The target is the energy transducer TonB from Pseudomonas.

Target sequence: PQPPKPVEKKPEPPKEKPSEEPPSDTPPTQAPPQKSAQPSPGPSPQQLAAKASWEGTLLAHLQKYKKYPPGAQARGKEGLNRLKFVVDAEGNVLSYELVGLSGNADLDRATLDMIRRAQPLPKPPADMVKSGSIEIVAPFVYNIEKRRR

Starting antibody Fv, with VH and VL each numbered sequentially: VH: DVQLQESGPSLVKPSQTLSLTCSVTGDSNGVYELSWIRKFPGNRLEYMGYVDIRGITYYNPSLKSRISITRDTSKNQYYLDLNSVTTEDTATYYCANQDKGYWGQGTLVTVSA VL: DIVLTQSPATLSVTPGNSVSLSCRASQSVFYLLHWYQQKSHESPRLLIKYGKTLESGIPSRFRGRGRGTRFRLSINSVETEDFGMYFCQQFSFSGDTFGGGTKLEIK

Backbone model:
């Protein structure tokens, strides 16, 4: 009985970019019965629920550290920016970068200051950090609610 | 006030590239990003992506291999290219600035042989 | 993908009466949800930002409520100009999605 001699795949493309492209499938093997011949299924319902719960906890956590710059607030500056950040299994932020600008430099700086202060973040579920970290893109809103009698 | 207007062909053949332009006129100083959204027959809306003033883009993962969004700051125009279209890409295409709530009038593009 | 489910699909109302439209998200979107109105042959019109903030120029009979996974748009004393489609849009994580819409029509 000879096991098949696996051939090293052509060197993988550069480490997957943090893109939405699916990872490469593992080549099939013939020896084991069963489900190893299929691509990995999507996340289980339990995994989806854990992801959703963590994302909600994450947003609530970050909101506590978001500060509206007083000068920008006094001048009525509003906006939304988007931050890409990478989180490890312990909640540490390994990198961050604005991928959407608010149109106001003070609001954009405020979001960068916020992510630094908010560490450690809530720990991601283990399934989300299988490669050691996970990349998140999140929006941050600076809005002045008008209150009228 | 800001006005957005889409332009481009109304008919595209399968396998070709759908190319649209969004022209921004009026007081555009507050327009820091522009999105493309499409509405399919049957009223389903799909967010396609955006480009910001720096040229940084975001694309819906379902379109990522086929979509390109760019801008020309000197003309205040934004462009959508969608490669390898099929009849499933038949839709009304809108450009929009979601932060300020500005939307173009939309342009119907039919993909048909 | 975050799915937004709008209900009812169609709502018939006599002008003057009040209505409430529902948008439910498959996971929490916090307050990161907008409401739009779209009449036939027109572009969408932003009504409510961030779940509850009324957009400038929108009549006060429109009101948004909700946070997390459950959002509602209320229209007090519906006027004839209010008939048309209403959509919710979320923009919380890794991609914006829209609900399927509610058609508000005259009874």
């Amino acid at each position: 009985p000879q096991p098949p001699k696996p051939v090293e795949k052509k060197p993988e493309p550069p480490k997957e970019k943090p893109s939405e492209e699916p990872p490469s499938d593992t080549p099939p093997t013939q020896a084991p019965p069963q489900k190893s011949a299929q691509p990995s299924p999507g996340p289980s319902p339990q995994q989806l629920a854990a992801k959703a719960s963590w994302e909600g906890t994450l947003l609530a956590h970050l909101q506590k550290y978001k500060k509206y710059p007083p000068g920008a607030q006094a001048r009525g500056k509003e906006g939304l920016n988007r931050l890409k950040f990478v989180v490890d299994a312990e909640g540490n932020v390994l990198s961050y970068e604005l991928v959407g600008l608010s149109g106001n430099a003070d609001l954009d700086r405020a979001t960068l200051d916020m992510i630094r202060r908010a560490q450690p973040l809530p720990k991601p579920p283990a399934d989300m950090v299988k490669s050691g970290s996970i990349e998140i893109v999140a929006p941050f809103v600076y809005n002045i609610e008008k209150r009228r009698r | 006030d800001v006005q957005l207007q889409e332009s481009g062909p109304s008919l595209v053949k399968p396998s070709q590239t759908l190319s649209l332009t969004c022209s921004v006129t009026g007081d555009s100083n507050g327009v820091y990003e522009l999105s493309w959204i499409r509405k399919f027959p049957g009223n389903r809306l799909e967010y396609m992506g955006y480009v910001d003033i720096r040229g940084i883009t975001y694309y819906n993962p379902s379109l990522k291999s086929r979509i390109s969004i760019t801008r020309d700051t000197s003309k205040n125009q934004y462009y959508l290219d969608l490669n390898s279209v099929t009849t499933e890409d038949t839709a009304t295409y809108y450009c929009a600035n979601q932060d300020k709530g500005y939307w173009g009038q939309g342009t119907l593009v039919t993909v048909s042989a | 993908d975050i799915v937004l489910t709008q209900s009812p699909a169609t709502l018939s109302v006599t002008p003057g009466n009040s209505v409430s439209l529902s948008c439910r998200a498959s996971q929490s979107v916090f307050y990161l949800l907008h409401w739009y109105q779209q009449k036939s042959h027109e572009s969408p019109r932003l009504l409510i930002k961030y779940g509850k903030t009324l957009e400038s120029g929108i009549p006060s009979r429109f009101r948004g409520r909700g946070r997390g996974t459950r959002f509602r748009l209320s229209i007090n004393s519906v006027e004839t100009e209010d008939f048309g489609m209403y959509f919710c849009q979320q923009f919380s994580f890794s991609g914006d999605t829209f609900g399927g819409g509610t058609k508000l029509e005259i009874k």

Every structure and effect described here comes from prediction, and no binding was measured.

The first variant changes VH lysine 100 to tyrosine and VL phenylalanine 93 to leucine. Lys100 has no steady contact, while Phe93 rests on TonB Glu55, Leu59 and Ile136. Predicted binding falls sharply against the parent sequence. The complex has no reliable pose, so the contacts cannot say which mutation is responsible.

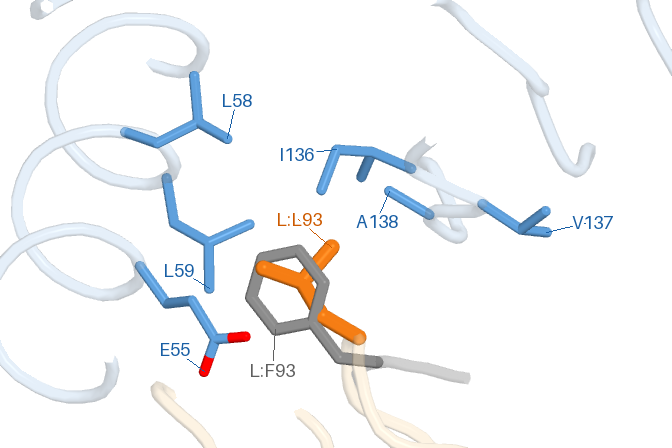
VL phenylalanine 93 to leucine near TonB Glu55, Leu59 and Ile136, with the old side chain gray, the new one orange and target residues blue. The close-ups each come from a single predicted structure, whose polar contacts are dashed; the discussion ignores those that don't recur across predictions.

Next come VL leucine 32 to phenylalanine and VL lysine 52 to serine. Leu32 touches TonB Pro139, and Lys52 forms a salt bridge with TonB Glu145. Incorporating both is expected to leave affinity about the same, and neither is kept. In a shifted pose, Phe32 also reaches TonB Leu59 and Val141, while Ser52 makes no steady contact. Extra hydrophobic packing may offset the lost salt bridge.

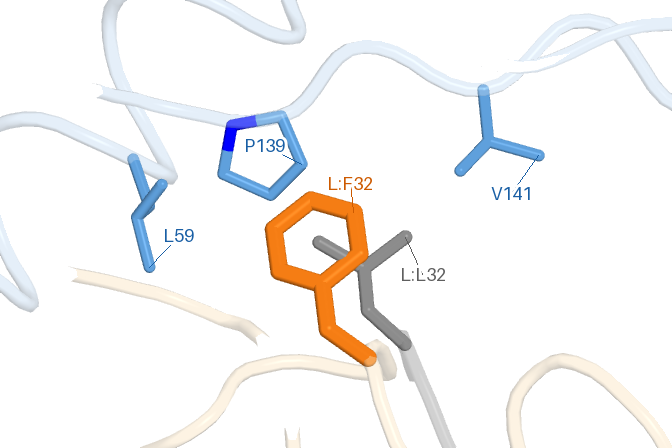
VL leucine 32 to phenylalanine beside TonB Leu59, Pro139 and Val141.

VL leucine 32 to arginine is paired with VL aspartate 96 to glutamate, at a position that grazes TonB Arg82. The model says these greatly weaken the interface, and it cannot place the antibody confidently. The nonpolar surface around TonB Pro139 plausibly suits leucine or phenylalanine better than a charge, though Glu96 may contribute.

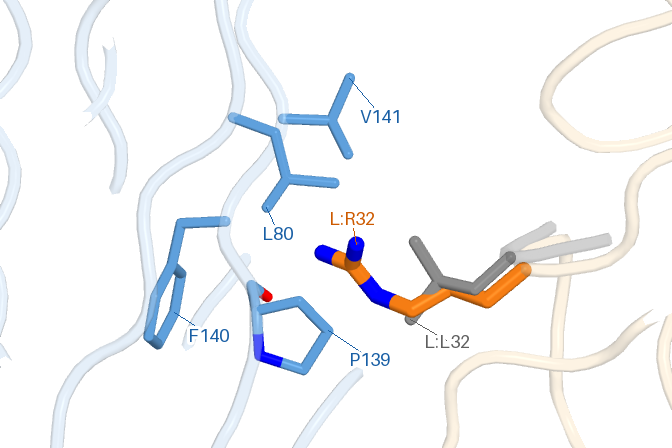
VL leucine 32 to arginine, overlaid on the parent pose near TonB Leu80, Pro139 and Val141.

Another variant takes VH tyrosine 50 to aspartate and VL glutamine 27 to tyrosine. Tyr50 lies against TonB Arg82 and hydrogen bonds to the Val99 backbone; Gln27 touches TonB Ala52 and hydrogen bonds to Glu55. Computed binding drops steeply, with no dependable pose. Either the shortened side chain at 50 or the bulky ring against the target helix could be the cause.

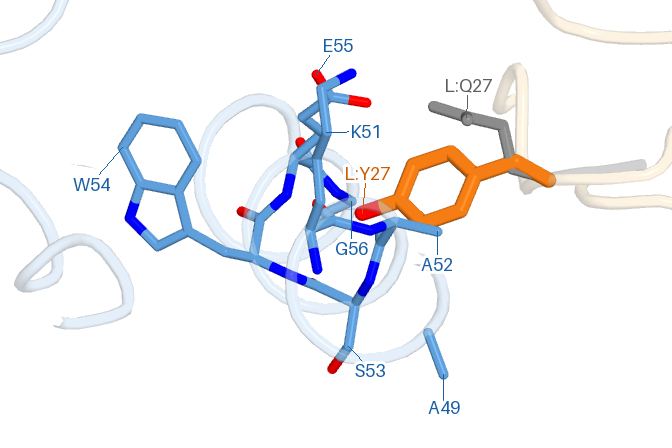
VL glutamine 27 to tyrosine, overlaid on the parent pose near TonB Ala52 and Glu55.

VH arginine 54 to lysine is then combined with VL phenylalanine 93 to leucine. Arg54 hydrogen bonds to the backbone of TonB Leu98 and touches Leu101, and Phe93 lies on TonB Glu55, Leu59 and Ile136. Incorporating the pair is predicted to boost affinity greatly, and this becomes the parent sequence. Leu93 keeps Glu55 and Leu59 but trades Ile136 for Ala138, while Lys54 only brushes target residues 97 to 99.

The pose shifts: VH Asp52 and Ile53 settle on TonB Val99, with Ile53 adding a backbone-to-backbone hydrogen bond. Packing is lost between VH Tyr32, Tyr50 and Ile56 and TonB Gly103, Arg82 and Val99, respectively. The smaller leucine may allow this reseating. Since it is tolerated here, VH Tyr100 becomes the likelier culprit in the first variant.

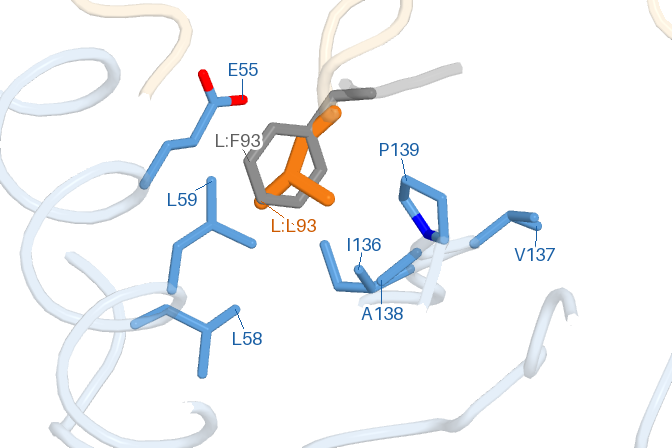
VL phenylalanine 93 to leucine among TonB Glu55, Leu59, Ile136 and Ala138.

On this background come VH aspartate 99 to glutamate and VL leucine 93 to valine. Asp99 packs against TonB Leu80 and Arg82 and forms a salt bridge with the arginine. Predicted binding is far below the parent sequence. In a different pose, Val93 retains leucine's three partners, but Glu99 keeps only Leu80. The lost salt bridge is the likelier explanation, suggesting that length matters as well as charge.

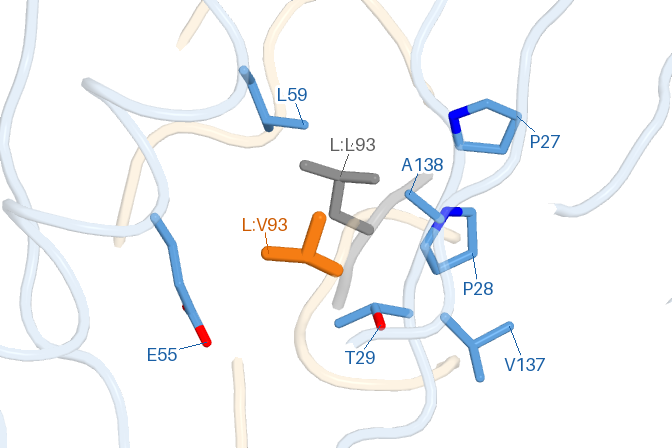
VL leucine 93 to valine near TonB Glu55, Leu59 and Ala138.

The next mutations are VH lysine 54 to arginine, reversing that lightly engaged position, and VH tyrosine 58 to leucine, where the ring sits on TonB Val137. The model says the interface stays about as strong, so the parent sequence stands. The pose differs, with Arg54 recovering its contacts to TonB Leu98 and Leu101, and Leu58 still covering Val137. This suggests the earlier gain owes more to VL Leu93 than to VH Lys54, although the change at 58 clouds the comparison.

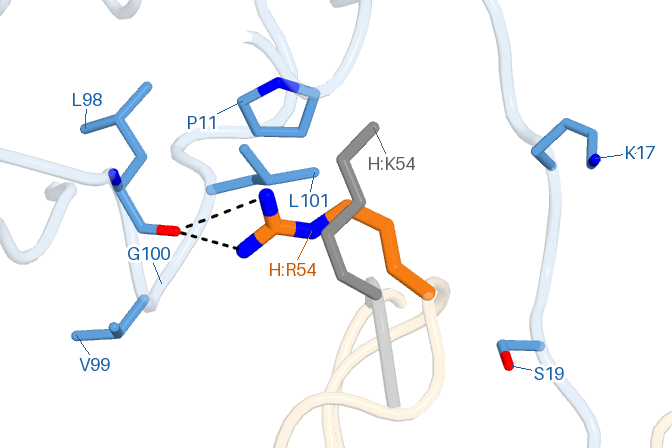
VH lysine 54 to arginine near TonB Leu98 and Leu101, with the old binder overlaid on the new pose.

VH isoleucine 56 to leucine accompanies VL leucine 93 to glutamine. Ile56 only skims TonB Lys84, whereas Leu93 is seated on TonB Glu55, Leu59 and Ala138. Incorporating these is expected to reduce affinity severely, and no confident complex emerges. A polar amide in leucine's largely hydrophobic seat seems the more probable cost.

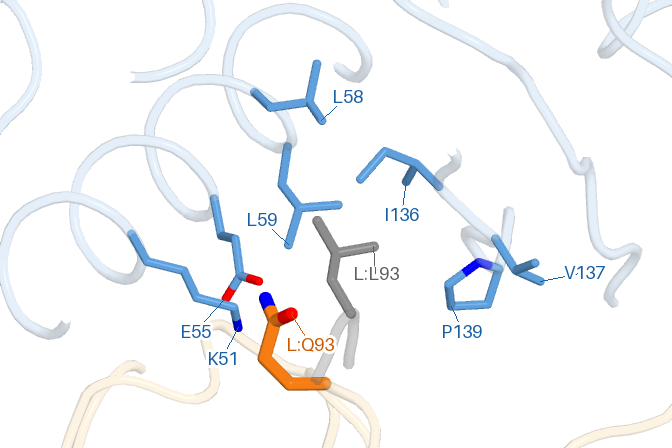
VL leucine 93 to glutamine, overlaid on the parent pose near TonB Glu55, Leu59 and Ile136.

VH tyrosine 58 to aspartate and VL tyrosine 31 to glutamate replace two rings. Tyr58 covers TonB Val137; Tyr31 covers TonB Val141 and hydrogen bonds to Gln63. Modelled binding is down heavily, and the pose is unresolved. Both mutations put a carboxylate against a valine, which probably costs hydration without replacing the packing.

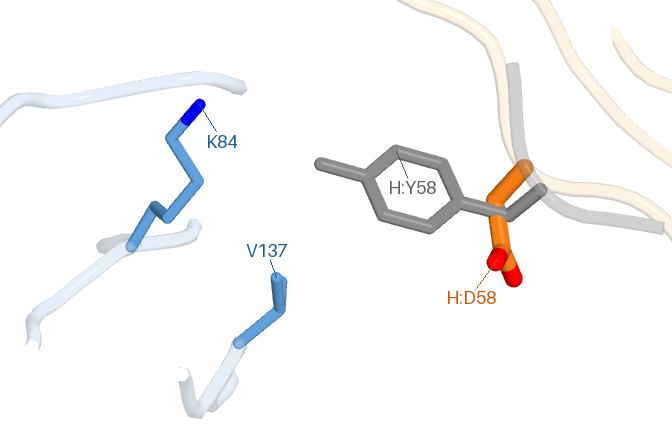
VH tyrosine 58 to aspartate, overlaid on the parent pose near TonB Lys84 and Val137.

VH tyrosine 58 to phenylalanine, again over TonB Val137, comes with VL leucine 93 to glycine, beside TonB Leu59. The model says the interface weakens greatly and offers no trustworthy pose. Phenylalanine keeps the ring, and even leucine was tolerated at 58, so suspicion falls on glycine, which leaves nothing to pack and may loosen CDR-L3.

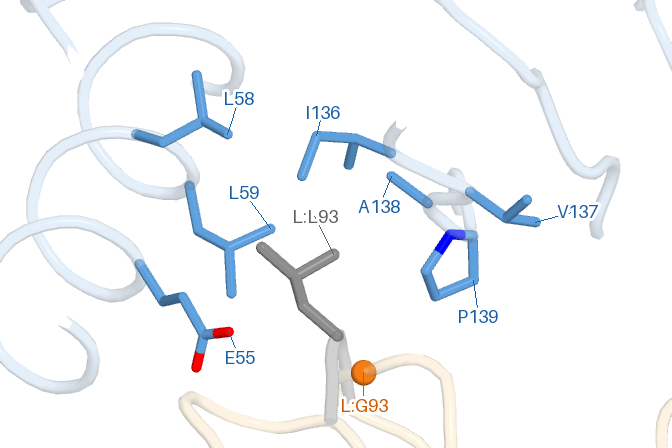
VL leucine 93 to glycine, overlaid on the parent pose near TonB Glu55, Leu59 and Ala138.

Within VL, tyrosine 31 to aspartate is combined with leucine 93 to tyrosine. The old residues contact TonB Gln63 and Val141, and TonB Glu55, Leu59 and Ala138, respectively. Predicted binding is much lower, with no settled pose. An acid at 31 has now accompanied two large losses, and tyrosine may be too bulky at 93, but the effects cannot be separated.

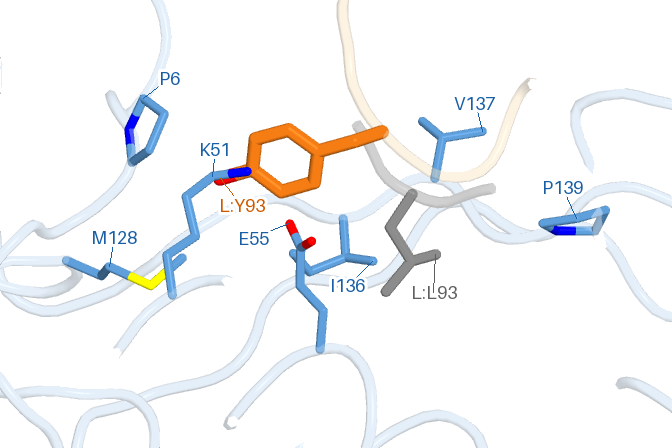
VL leucine 93 to tyrosine, overlaid on the parent pose near TonB Glu55, Ile136 and Pro139.

VH isoleucine 53 to phenylalanine is tried with VL threonine 53 to tyrosine. Ile53 lies along TonB Val99, Gly100 and Leu101, making the backbone hydrogen bond, and Thr53 touches and hydrogen bonds to TonB Asn143. Incorporating both is predicted to cut affinity sharply. No reliable pose remains, but large rings could plausibly push either hydrogen-bonded pair apart.

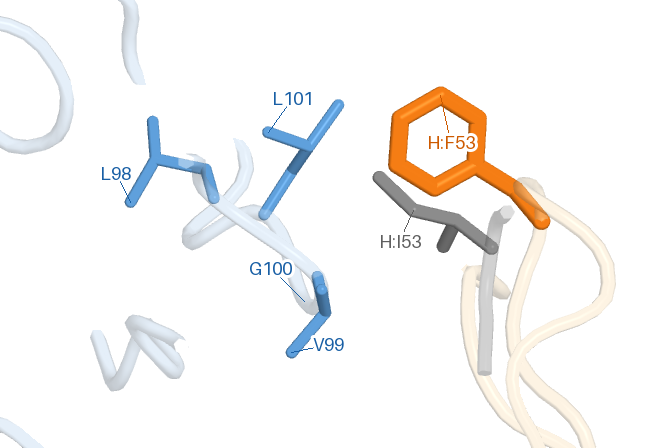
VH isoleucine 53 to phenylalanine, overlaid on the parent pose along TonB Leu98 to Leu101.

VH aspartate 99 to glutamate, at the salt bridge with TonB Arg82, is now paired with VL phenylalanine 91 to tyrosine, whose original ring packs on TonB Leu80 and Pro139. The model says the interface is far weaker, and the pose is uncertain. Glu99 is common to two large losses, which implicates it, though an added hydroxyl at 91 may also suit its nonpolar neighbors poorly.

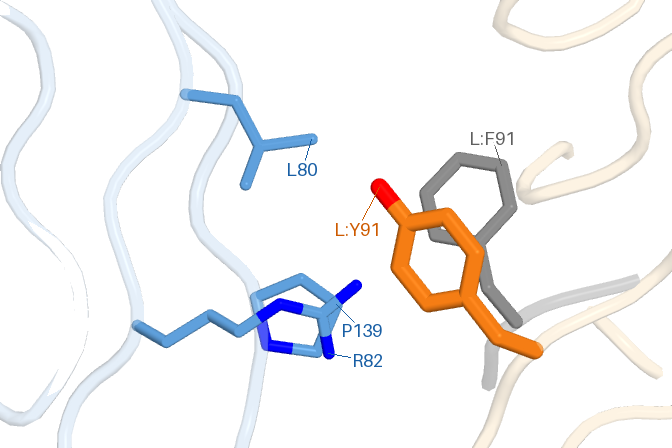
VL phenylalanine 91 to tyrosine, overlaid on the parent pose near TonB Leu80, Arg82 and Pro139.

VL phenylalanine 30 to leucine comes with VL aspartate 96 to phenylalanine. Phe30 lies on TonB Leu59, Ala60 and Gln63, and Asp96 has no steady contact. Predicted binding is up against the parent sequence, and both mutations are kept. As the pose shifts, Leu30 retains Leu59 and Gln63, VL Tyr31 gains packing on Gln63, and Phe96 meets TonB Arg82. An aromatic face against arginine could explain the gain, as could a closer fit to the helix.

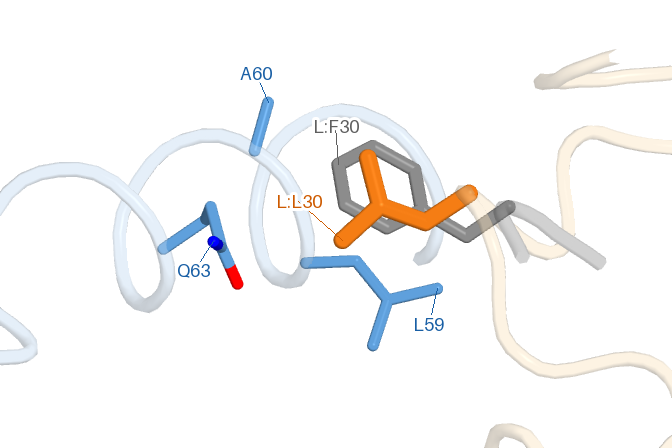
VL phenylalanine 30 to leucine beside TonB Leu59, Ala60 and Gln63.

This variant is the best overall, with a confidently modelled interface and far better predicted binding than the start. It carries VH Lys54, now in a salt bridge with TonB Glu97, and VL Leu30, Leu93 and Phe96.

Final sequence: VH: DVQLQESGPSLVKPSQTLSLTCSVTGDSNGVYELSWIRKFPGNRLEYMGYVDIKGITYYNPSLKSRISITRDTSKNQYYLDLNSVTTEDTATYYCANQDKGYWGQGTLVTVSA VL: DIVLTQSPATLSVTPGNSVSLSCRASQSVLYLLHWYQQKSHESPRLLIKYGKTLESGIPSRFRGRGRGTRFRLSINSVETEDFGMYFCQQFSLSGFTFGGGTKLEIK

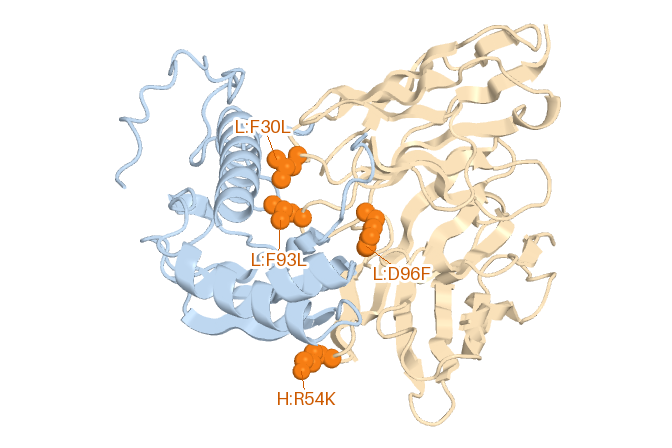
The final complex, with TonB pale blue, the antibody pale orange and side chains that differ from the start as orange spheres.

The predictions favor medium-sized hydrophobic residues against TonB's helix around Leu59, here leucines at VL 30 and 93. On the target's strands, they favor nonpolar cover for Leu80, Pro139 and Val141 from VL Phe91, Leu32 and Tyr31, and for Val137 from tyrosine or leucine at VH 58. TonB Arg82 is best served by the short VH Asp99 together with aromatic VL Phe96. VH Ile53 holds the backbone at TonB Val99, while VL Gln27, Tyr31 and Thr53 hydrogen bond to TonB Glu55, Gln63 and Asn143, respectively.

Although every mutation was tested with a partner, the predictions argue against charges on the hydrophobic patches, glutamate at VH 99, glycine or polar residues at VL 93, and bulky rings at VH 53, VL 27 or VL 53.